Scientist: The target is an XRE family transcriptional regulator from Campylobacter: MQSFKWQISKRLKQAMRERDIDNLTLVRRTDELYSRSHPGHDEDMRAEVYTVLDEYAPNVDIEIFDLVCKILDVKIELGKDA

The starting antibody Fv, numbered sequentially along each chain, is: VH: DVQLQESGPSLVKPSQTLSLTCSVTGDFDSDDDLSWIRKFPGNRLEYMGFVNHDGDAYYNPSLKSRISITRDTSKNQYYLDLNSVTTEDTATYYCANGGLGYWGQGTLVTVSA VL: DIVLTQSPATLSVTPGNSVSLSCRASQSIDLLLHWYQQKSHESPRLLIKYAVKRESGIPSRFSGSGSGTDFTLSINSVETEDFGMYFCQQSLVKIYTFGGGTKLEIK

Folding the sequences together gives this model.
Amino acid sequence: MQSFKWQISKRLKQAMRERDIDNLTLVRRTDELYSRSHPGHDEDMRAEVYTVLDEYAPNVDIEIFDLVCKILDVKIELGKDA
Amino acid sequence: DVQLQESGPSLVKPSQTLSLTCSVTGDFDSDDDLSWIRKFPGNRLEYMGFVNHDGDAYYNPSLKSRISITRDTSKNQYYLDLNSVTTEDTATYYCANGGLGYWGQGTLVTVSA
Amino acid sequence: DIVLTQSPATLSVTPGNSVSLSCRASQSIDLLLHWYQQKSHESPRLLIKYAVKRESGIPSRFSGSGSGTDFTLSINSVETEDFGMYFCQQSLVKIYTFGGGTKLEIK
Repeated sequence: MQSFKWQISKRLKQAMRERDIDNLTLVRRTDELYSRSHPGHDEDMRAEVYTVLDEYAPNVDIEIFDLVCKILDVKIELGKDA
Repeated sequence: DVQLQESGPSLVKPSQTLSLTCSVTGDFDSDDDLSWIRKFPGNRLEYMGFVNHDGDAYYNPSLKSRISITRDTSKNQYYLDLNSVTTEDTATYYCANGGLGYWGQGTLVTVSA
Repeated sequence: DIVLTQSPATLSVTPGNSVSLSCRASQSIDLLLHWYQQKSHESPRLLIKYAVKRESGIPSRFSGSGSGTDFTLSINSVETEDFGMYFCQQSLVKIYTFGGGTKLEIK
């Protein structure tokens, strides 16, 4: 149960506290970035962002997950190839 | 796989303490919360409270000081104590994780003289 | 206290028809509204989180909508396995509350 998603959601919420960014600000900034590559989209970004932050919600949109990480300056580094 | 299983008496007399155990098996995350919920006759659900990974418990104000939720990490067990019960405490009792995605099967407790 | 009022209390439907179940909150709860199904002799099963997000394995005939105070669970083309109780639950305040439930039964 302590999956990568569980751990990263907790880290993202900690990053929000460190940067004093609230949910609505994060939603707005995510929507701004998402709109650059999806002009005219009508997605409600609240549900997607809340799902990224929720450690109990493993099924996330990977593009939105990546945007949230970038906004919060949370770096995910891949190990070298085996 | 995570499995939650409630156990305890099915019959309790008024004024006594109702004591239940939630036994956890499988990959239950030690950082998760453990919740207790009850379902009354007539299908009303009530969230009773939870205990977090530090052992701090948080309770529904409607239960005031009658309730205690504790854990024993060495046994993978969580406990519910409800003091001074009345017939209005007759319900099916469930344990669940903090996100309410995993529930036990429930145990019916009848409070009757 | 956040009170969730579900209506109707009972909804009778012939399989194949579509239904909508209502949940109203006593104050705005944003999208922090979740739907559960409970069949006879079973534990509650989480269907939808955040008003609109179906959980893994939930059939696409289930959908949720709404925000703020008014929320709807829709079931398109009800199947016989869908009969049972449906509950909404708020997560704005950590001591969660549930709606009173809607019983979906065969007409």

Colleague: Every structure and binding outcome here is a computer prediction, not a measurement.

Scientist: What happens with heavy p.Ala57Ser plus light p.Val52Ile, p.Glu55Leu and p.Val93Gly?

Colleague: That variant ranks far worse than the start, which remains the incumbent. Light Val52, in CDR-L2, only grazes target Ala47, and the other positions make no lasting contact. The variant has no reliable docked arrangement, a loss those sparse contacts don't explain.

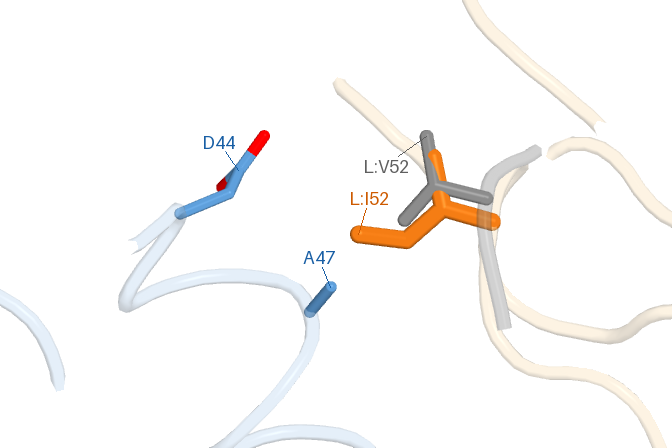
Light p.Val52Ile near target Asp44 and Ala47, with the old side chain gray, the new one orange and target residues blue. In every panel, a dashed line is a polar contact in that particular model; the text counts only contacts that most of the models share.

Scientist: And heavy p.Asp29Ser, p.Asn52Asp and p.Gly101Glu with light p.Tyr96Phe?

Colleague: Far worse than the incumbent, with no dependable pose. Only heavy Asp29, in CDR-H1, starts in steady contact, against target Gln2 and Trp6. With the mutations bundled, none can be singled out.

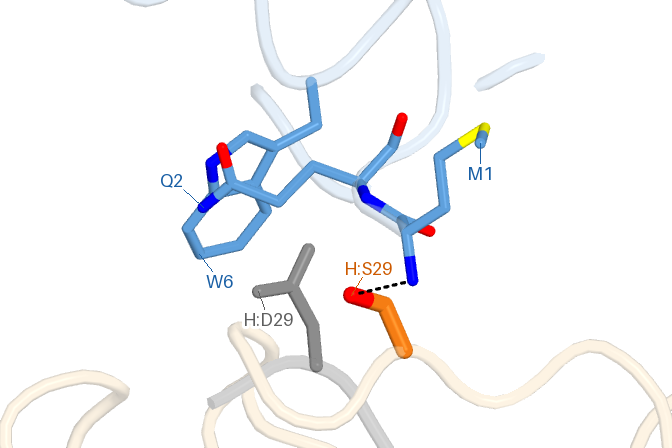
Heavy p.Asp29Ser with target Met1, Gln2 and Trp6.

Scientist: How about heavy p.Gly99Leu with light p.Tyr50Leu?

Colleague: The pair ranks far worse, and its placement is uncertain. In the incumbent, light Tyr50 lies against target Tyr50 and Asp54 and hydrogen-bonds to the latter, a bond leucine's side chain cannot make. Heavy Gly99 also gains bulk beside target Tyr56, so either mutation could be responsible.

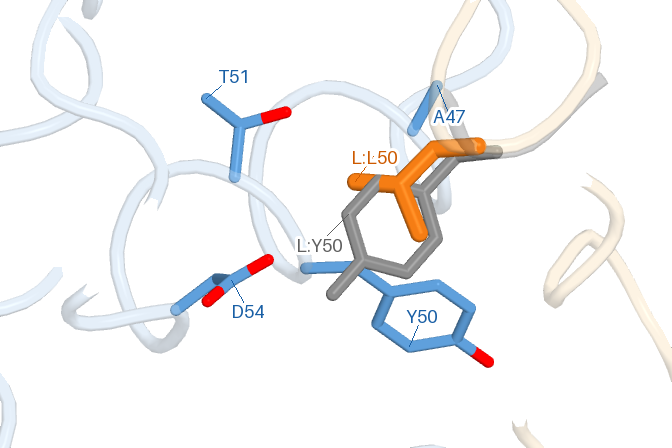
Light p.Tyr50Leu, overlaid on the incumbent's pose, with target Ala47, Tyr50, Thr51 and Asp54.

Scientist: What of heavy p.Asp27Trp and p.Asp29Glu with light p.Leu31Phe and p.Tyr50Gln?

Colleague: These rank far worse too, without a trustworthy pose. Light Leu31, in CDR-L1, normally nestles against target Arg46, Ala47 and Tyr50. Phenylalanine may fit there poorly, while glutamine removes light Tyr50's ring, but the heavy mutations could also contribute.

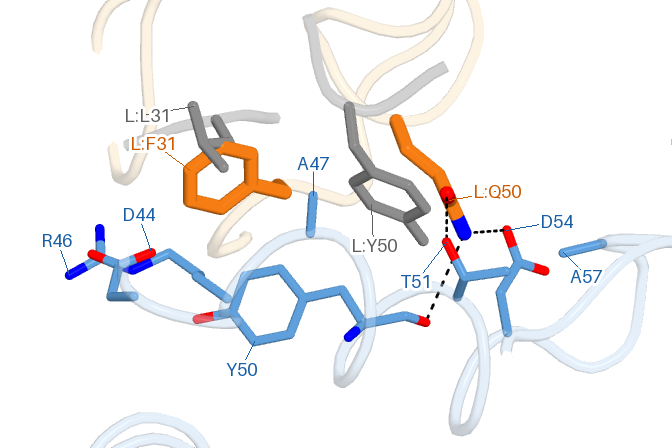
Light p.Tyr50Gln and p.Leu31Phe with target Arg46, Ala47, Tyr50 and Asp54.

Scientist: What does light p.Leu31Ser do alone?

Colleague: It ranks far worse. Serine still meets target Tyr50 but loses Arg46 and Ala47. Light Tyr50 and Val52 pick up target Ala47 and Asp44 respectively, while heavy Asp29 leaves target Trp6. I infer that leucine's nonpolar bulk covers this helical patch as a small polar side chain cannot.

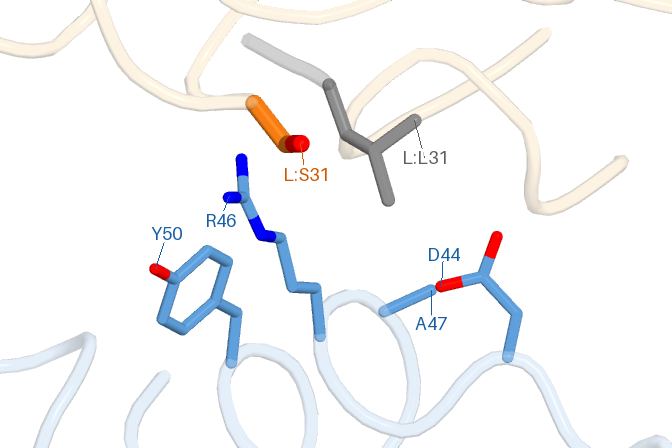
Light p.Leu31Ser with target Asp44, Arg46, Ala47 and Tyr50.

Scientist: And heavy p.Asp32Phe, in CDR-H1?

Colleague: The variant ranks worse. The aspartate touches target Trp6 and Tyr56 and hydrogen-bonds to Tyr56, whereas phenylalanine finds no stable partner. Heavy Asp33 takes over Tyr56, but heavy Asp29 loses target Gln2 and Trp6, and heavy Asp31 loses its hydrogen bond to Gln2. The large ring may unsettle the loop.

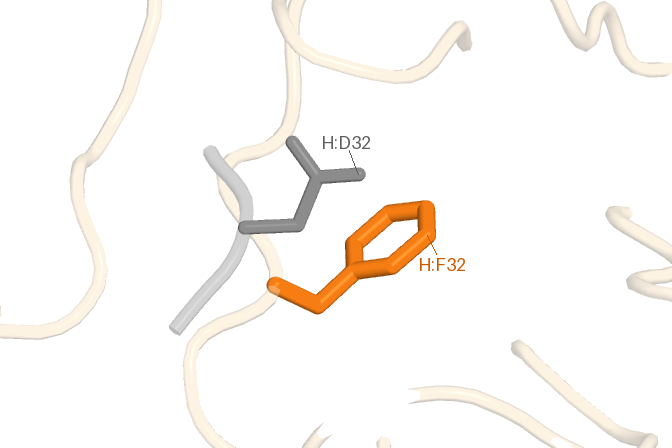
Heavy p.Asp32Phe, with the old binder overlaid on the new pose and no target residue close enough to draw.

Scientist: Next, heavy p.Phe28Ile, p.Asp29Met and p.Gly99Glu with light p.Lys53Ser?

Colleague: That set ranks far worse and has no convincing pose. Light Lys53, in CDR-L2, rests on target Ala47 and Thr51 and forms a salt bridge with Glu48. Serine lacks both the reach and the charge, a plausible cost, though it isn't isolated.

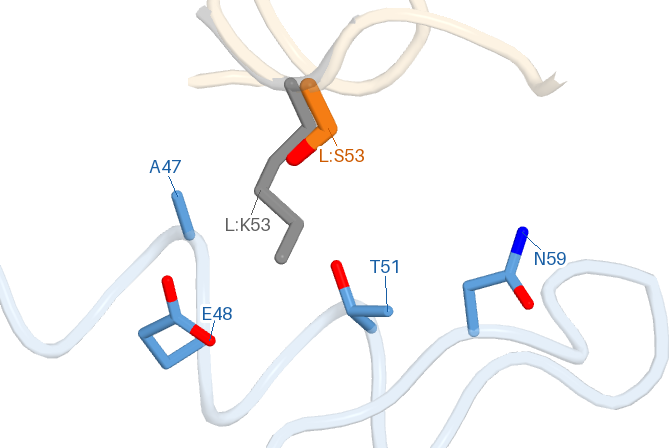
Light p.Lys53Ser, overlaid on the incumbent's pose, with target Ala47, Glu48 and Thr51.

Scientist: What about heavy p.Asn97His and p.Gly98Tyr, in CDR-H3?

Colleague: Together they rank far worse. Both original residues skim target Tyr56. The new tyrosine sits firmly against it, but the histidine makes no steady contact, and heavy Asp32 loses target Trp6. Added bulk here may disturb neighbouring contacts.

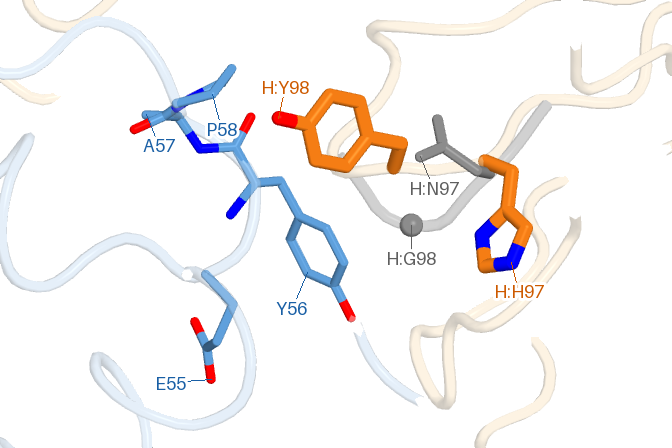
Heavy p.Gly98Tyr and p.Asn97His with target Glu55, Tyr56, Ala57 and Pro58.

Scientist: How do heavy p.Asp27Glu and light p.Leu31Glu fare?

Colleague: They rank far worse, and the docking becomes unreliable. Heavy Asp27 has no regular partner, so I suspect light position 31. Glutamate might seem to suit target Arg46, but it also puts charge where leucine covers target Ala47 and Tyr50.

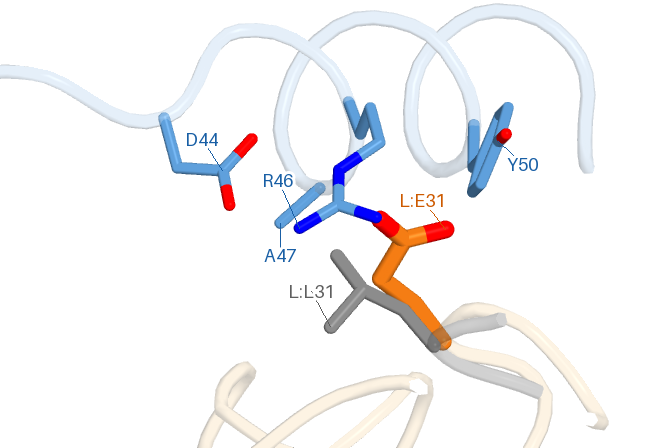
Light p.Leu31Glu, overlaid on the incumbent's pose, with target Asp44, Arg46, Ala47 and Tyr50.

Scientist: And heavy p.Gly98Asn with light p.Asp30Ser, p.Leu31Ile and p.Val52Tyr?

Colleague: Again the ranking is far worse, with no settled pose. Light Asp30 forms a salt bridge with target Arg46 and a hydrogen bond with target Tyr50. Serine removes that charge while isoleucine reshapes the adjacent nonpolar contact, and the effects can't be separated.

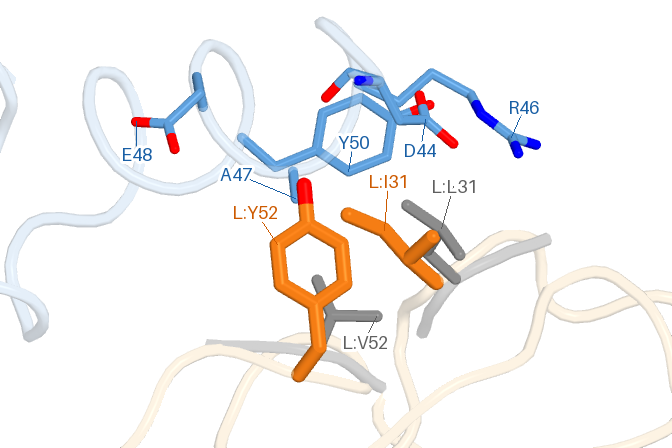
Light p.Leu31Ile and p.Val52Tyr, overlaid on the incumbent's pose, with target Arg46, Ala47, Glu48 and Tyr50.

Scientist: What about heavy p.Asp29Ser by itself?

Colleague: It ranks better and becomes the incumbent. Aspartate leans on target Gln2 and Trp6, while serine just brushes Gln2, so contacts don't explain the gain. Removing a charge from an aspartate-rich loop may help. The earlier bundle containing this mutation evidently hid its benefit.

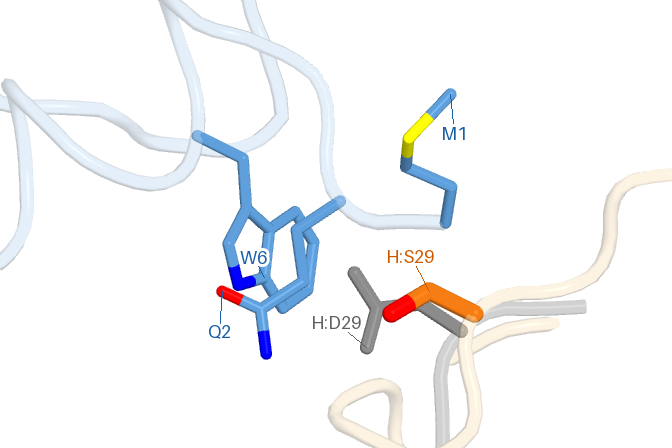
Heavy p.Asp29Ser with target Met1, Gln2 and Trp6.

Scientist: On that background, heavy p.Asp33Glu with light p.Asp30Glu, p.Glu55Leu and p.Leu92Ala?

Colleague: This combination ranks far worse. Light Glu30 keeps the charge yet only grazes target Arg46 and Tyr50, losing the salt bridge and hydrogen bond, so length may matter. Heavy position 33 also loses its faint contact with target Tyr56, and heavy Asp32 leaves target Trp6. The other mutated positions stay out of steady contact.

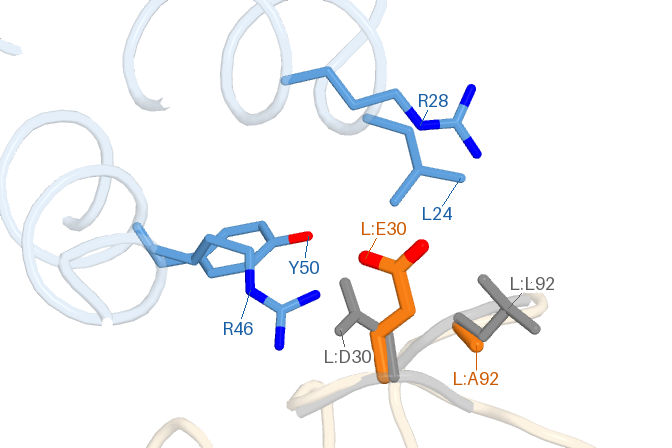
Light p.Asp30Glu and p.Leu92Ala with target Leu24, Arg28, Arg46 and Tyr50.

Scientist: And heavy p.Asn52Asp with light p.Leu32Phe?

Colleague: The pair ranks better, and both carry forward. Light Phe32 meets target Tyr50 as leucine does, perhaps with more favorable ring-to-ring contact. Light Ser67 gains a hydrogen bond to target Arg46, while heavy Asp31 loses target Trp6. Heavy position 52 has no steady partner either way, but neither mutation is isolated.

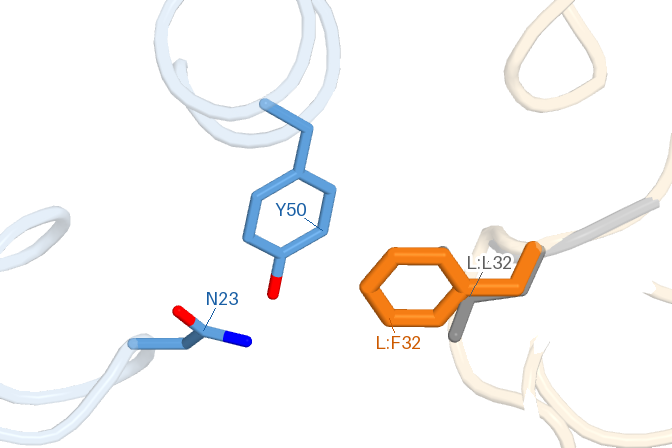
Light p.Leu32Phe with target Asn23 and Tyr50.

Scientist: What follows from heavy p.Asp32Asn and p.Asp33Leu with light p.Asp30Ser and p.Phe32Tyr?

Colleague: A far worse ranking, with no credible pose. The variant alters both heavy aspartates beside target Tyr56, removes the light-chain charge facing target Arg46, and adds a hydroxyl to the ring against target Tyr50. Any of these could contribute.

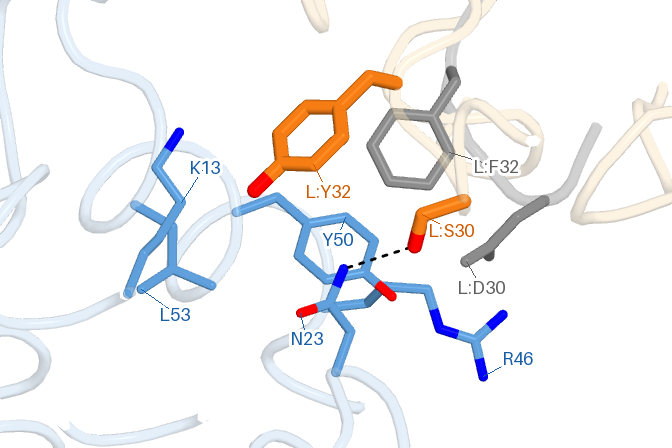
Light p.Phe32Tyr and p.Asp30Ser with target Asn23, Arg46 and Tyr50.

Scientist: How about heavy p.Ser29Asn, p.Asp32Ile and p.Gly101Leu with light p.Lys49His?

Colleague: That ranks better, and all four join the incumbent. Heavy Leu101 gives CDR-H3 a new nonpolar contact with target Pro58. Heavy Ile32 gives up target Trp6 and Tyr56 and only skims Gln2, while heavy Asp33 takes over the Tyr56 hydrogen bond, despite nearing the like charge of target Glu55. Heavy position 29 trades the hydrogen bond it now makes with target Gln2 for a slight touch on Met1, and light framework position 49 loses its salt bridge to target Asp54. The leucine may offset these losses, but the credit belongs to the set.

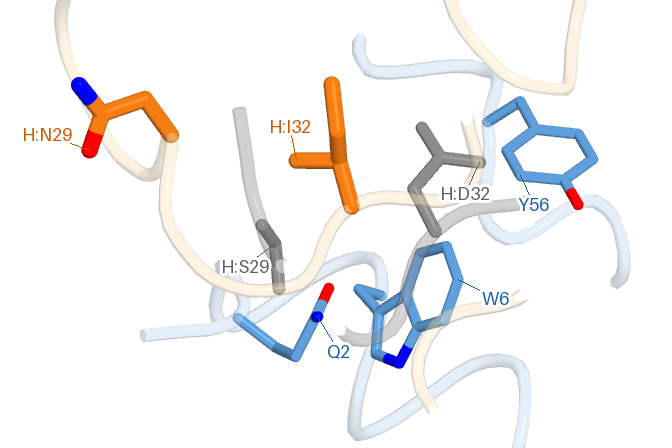
Heavy p.Asp32Ile and p.Ser29Asn with target Gln2, Trp6 and Tyr56.

Scientist: And heavy p.Gly99Asn alone?

Colleague: It ranks far worse, so the incumbent stands. Where glycine grazes target Tyr56, asparagine presses against it and hydrogen-bonds to its backbone. Light Lys53 loses some contact with target Glu48, but the contacts hardly explain so large a drop. Leucine and glutamate here also appear in far worse variants, so the loop may need glycine's small size or flexibility.

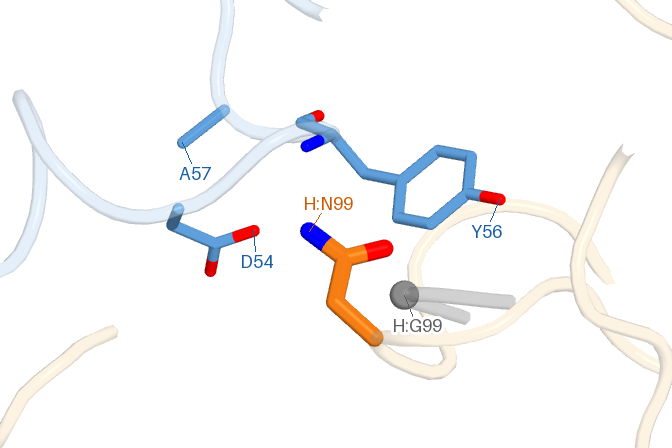
Heavy p.Gly99Asn with target Asp54, Tyr56 and Ala57.

Scientist: Which design is best overall?

Colleague: The incumbent, which ranks far better than the start and has a confidently predicted interface. It carries heavy p.Asp29Asn, p.Asp32Ile, p.Asn52Asp and p.Gly101Leu, with light p.Leu32Phe and p.Lys49His.

Its sequence is: VH: DVQLQESGPSLVKPSQTLSLTCSVTGDFNSDIDLSWIRKFPGNRLEYMGFVDHDGDAYYNPSLKSRISITRDTSKNQYYLDLNSVTTEDTATYYCANGGLLYWGQGTLVTVSA VL: DIVLTQSPATLSVTPGNSVSLSCRASQSIDLFLHWYQQKSHESPRLLIHYAVKRESGIPSRFSGSGSGTDFTLSINSVETEDFGMYFCQQSLVKIYTFGGGTKLEIK

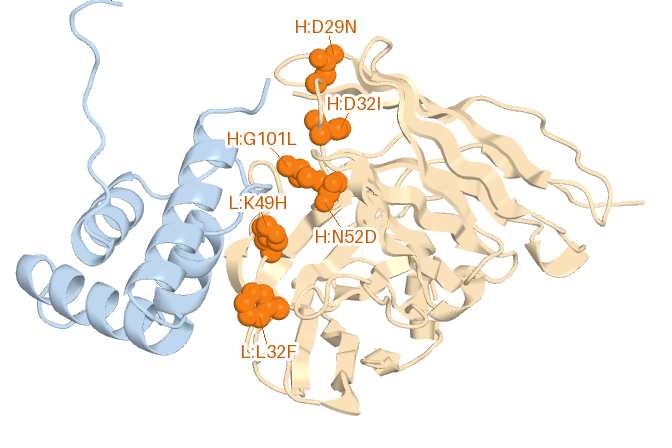
The whole final complex, with the target pale blue, the binder pale orange and side chains that differ from the start as orange spheres.

Scientist: So what does this target want from a binder?

Colleague: The predictions favor a light chain that covers the helical patch around target Tyr50, using leucine at light 31 and aromatic rings at light 32 and 50, the latter also hydrogen-bonding to target Asp54. Complementary charges flank it: short, acidic light Asp30 for target Arg46, and long, basic light Lys53 for target Glu48. Of these, only Leu31 is tested alone.

On the heavy chain, the favored design has Asp33 hydrogen-bonding to target Tyr56, nonpolar Leu101 on target Pro58, and His53 against target Trp6. Heavy Phe28, Ser30 and Asp31 hold the target's N-terminus, and a neutral polar residue suits heavy 29.

The predictions argue against polar replacements for light Leu31, phenylalanine at heavy 32, and side chains in place of heavy Gly98 or Gly99, even when they add contact with target Tyr56.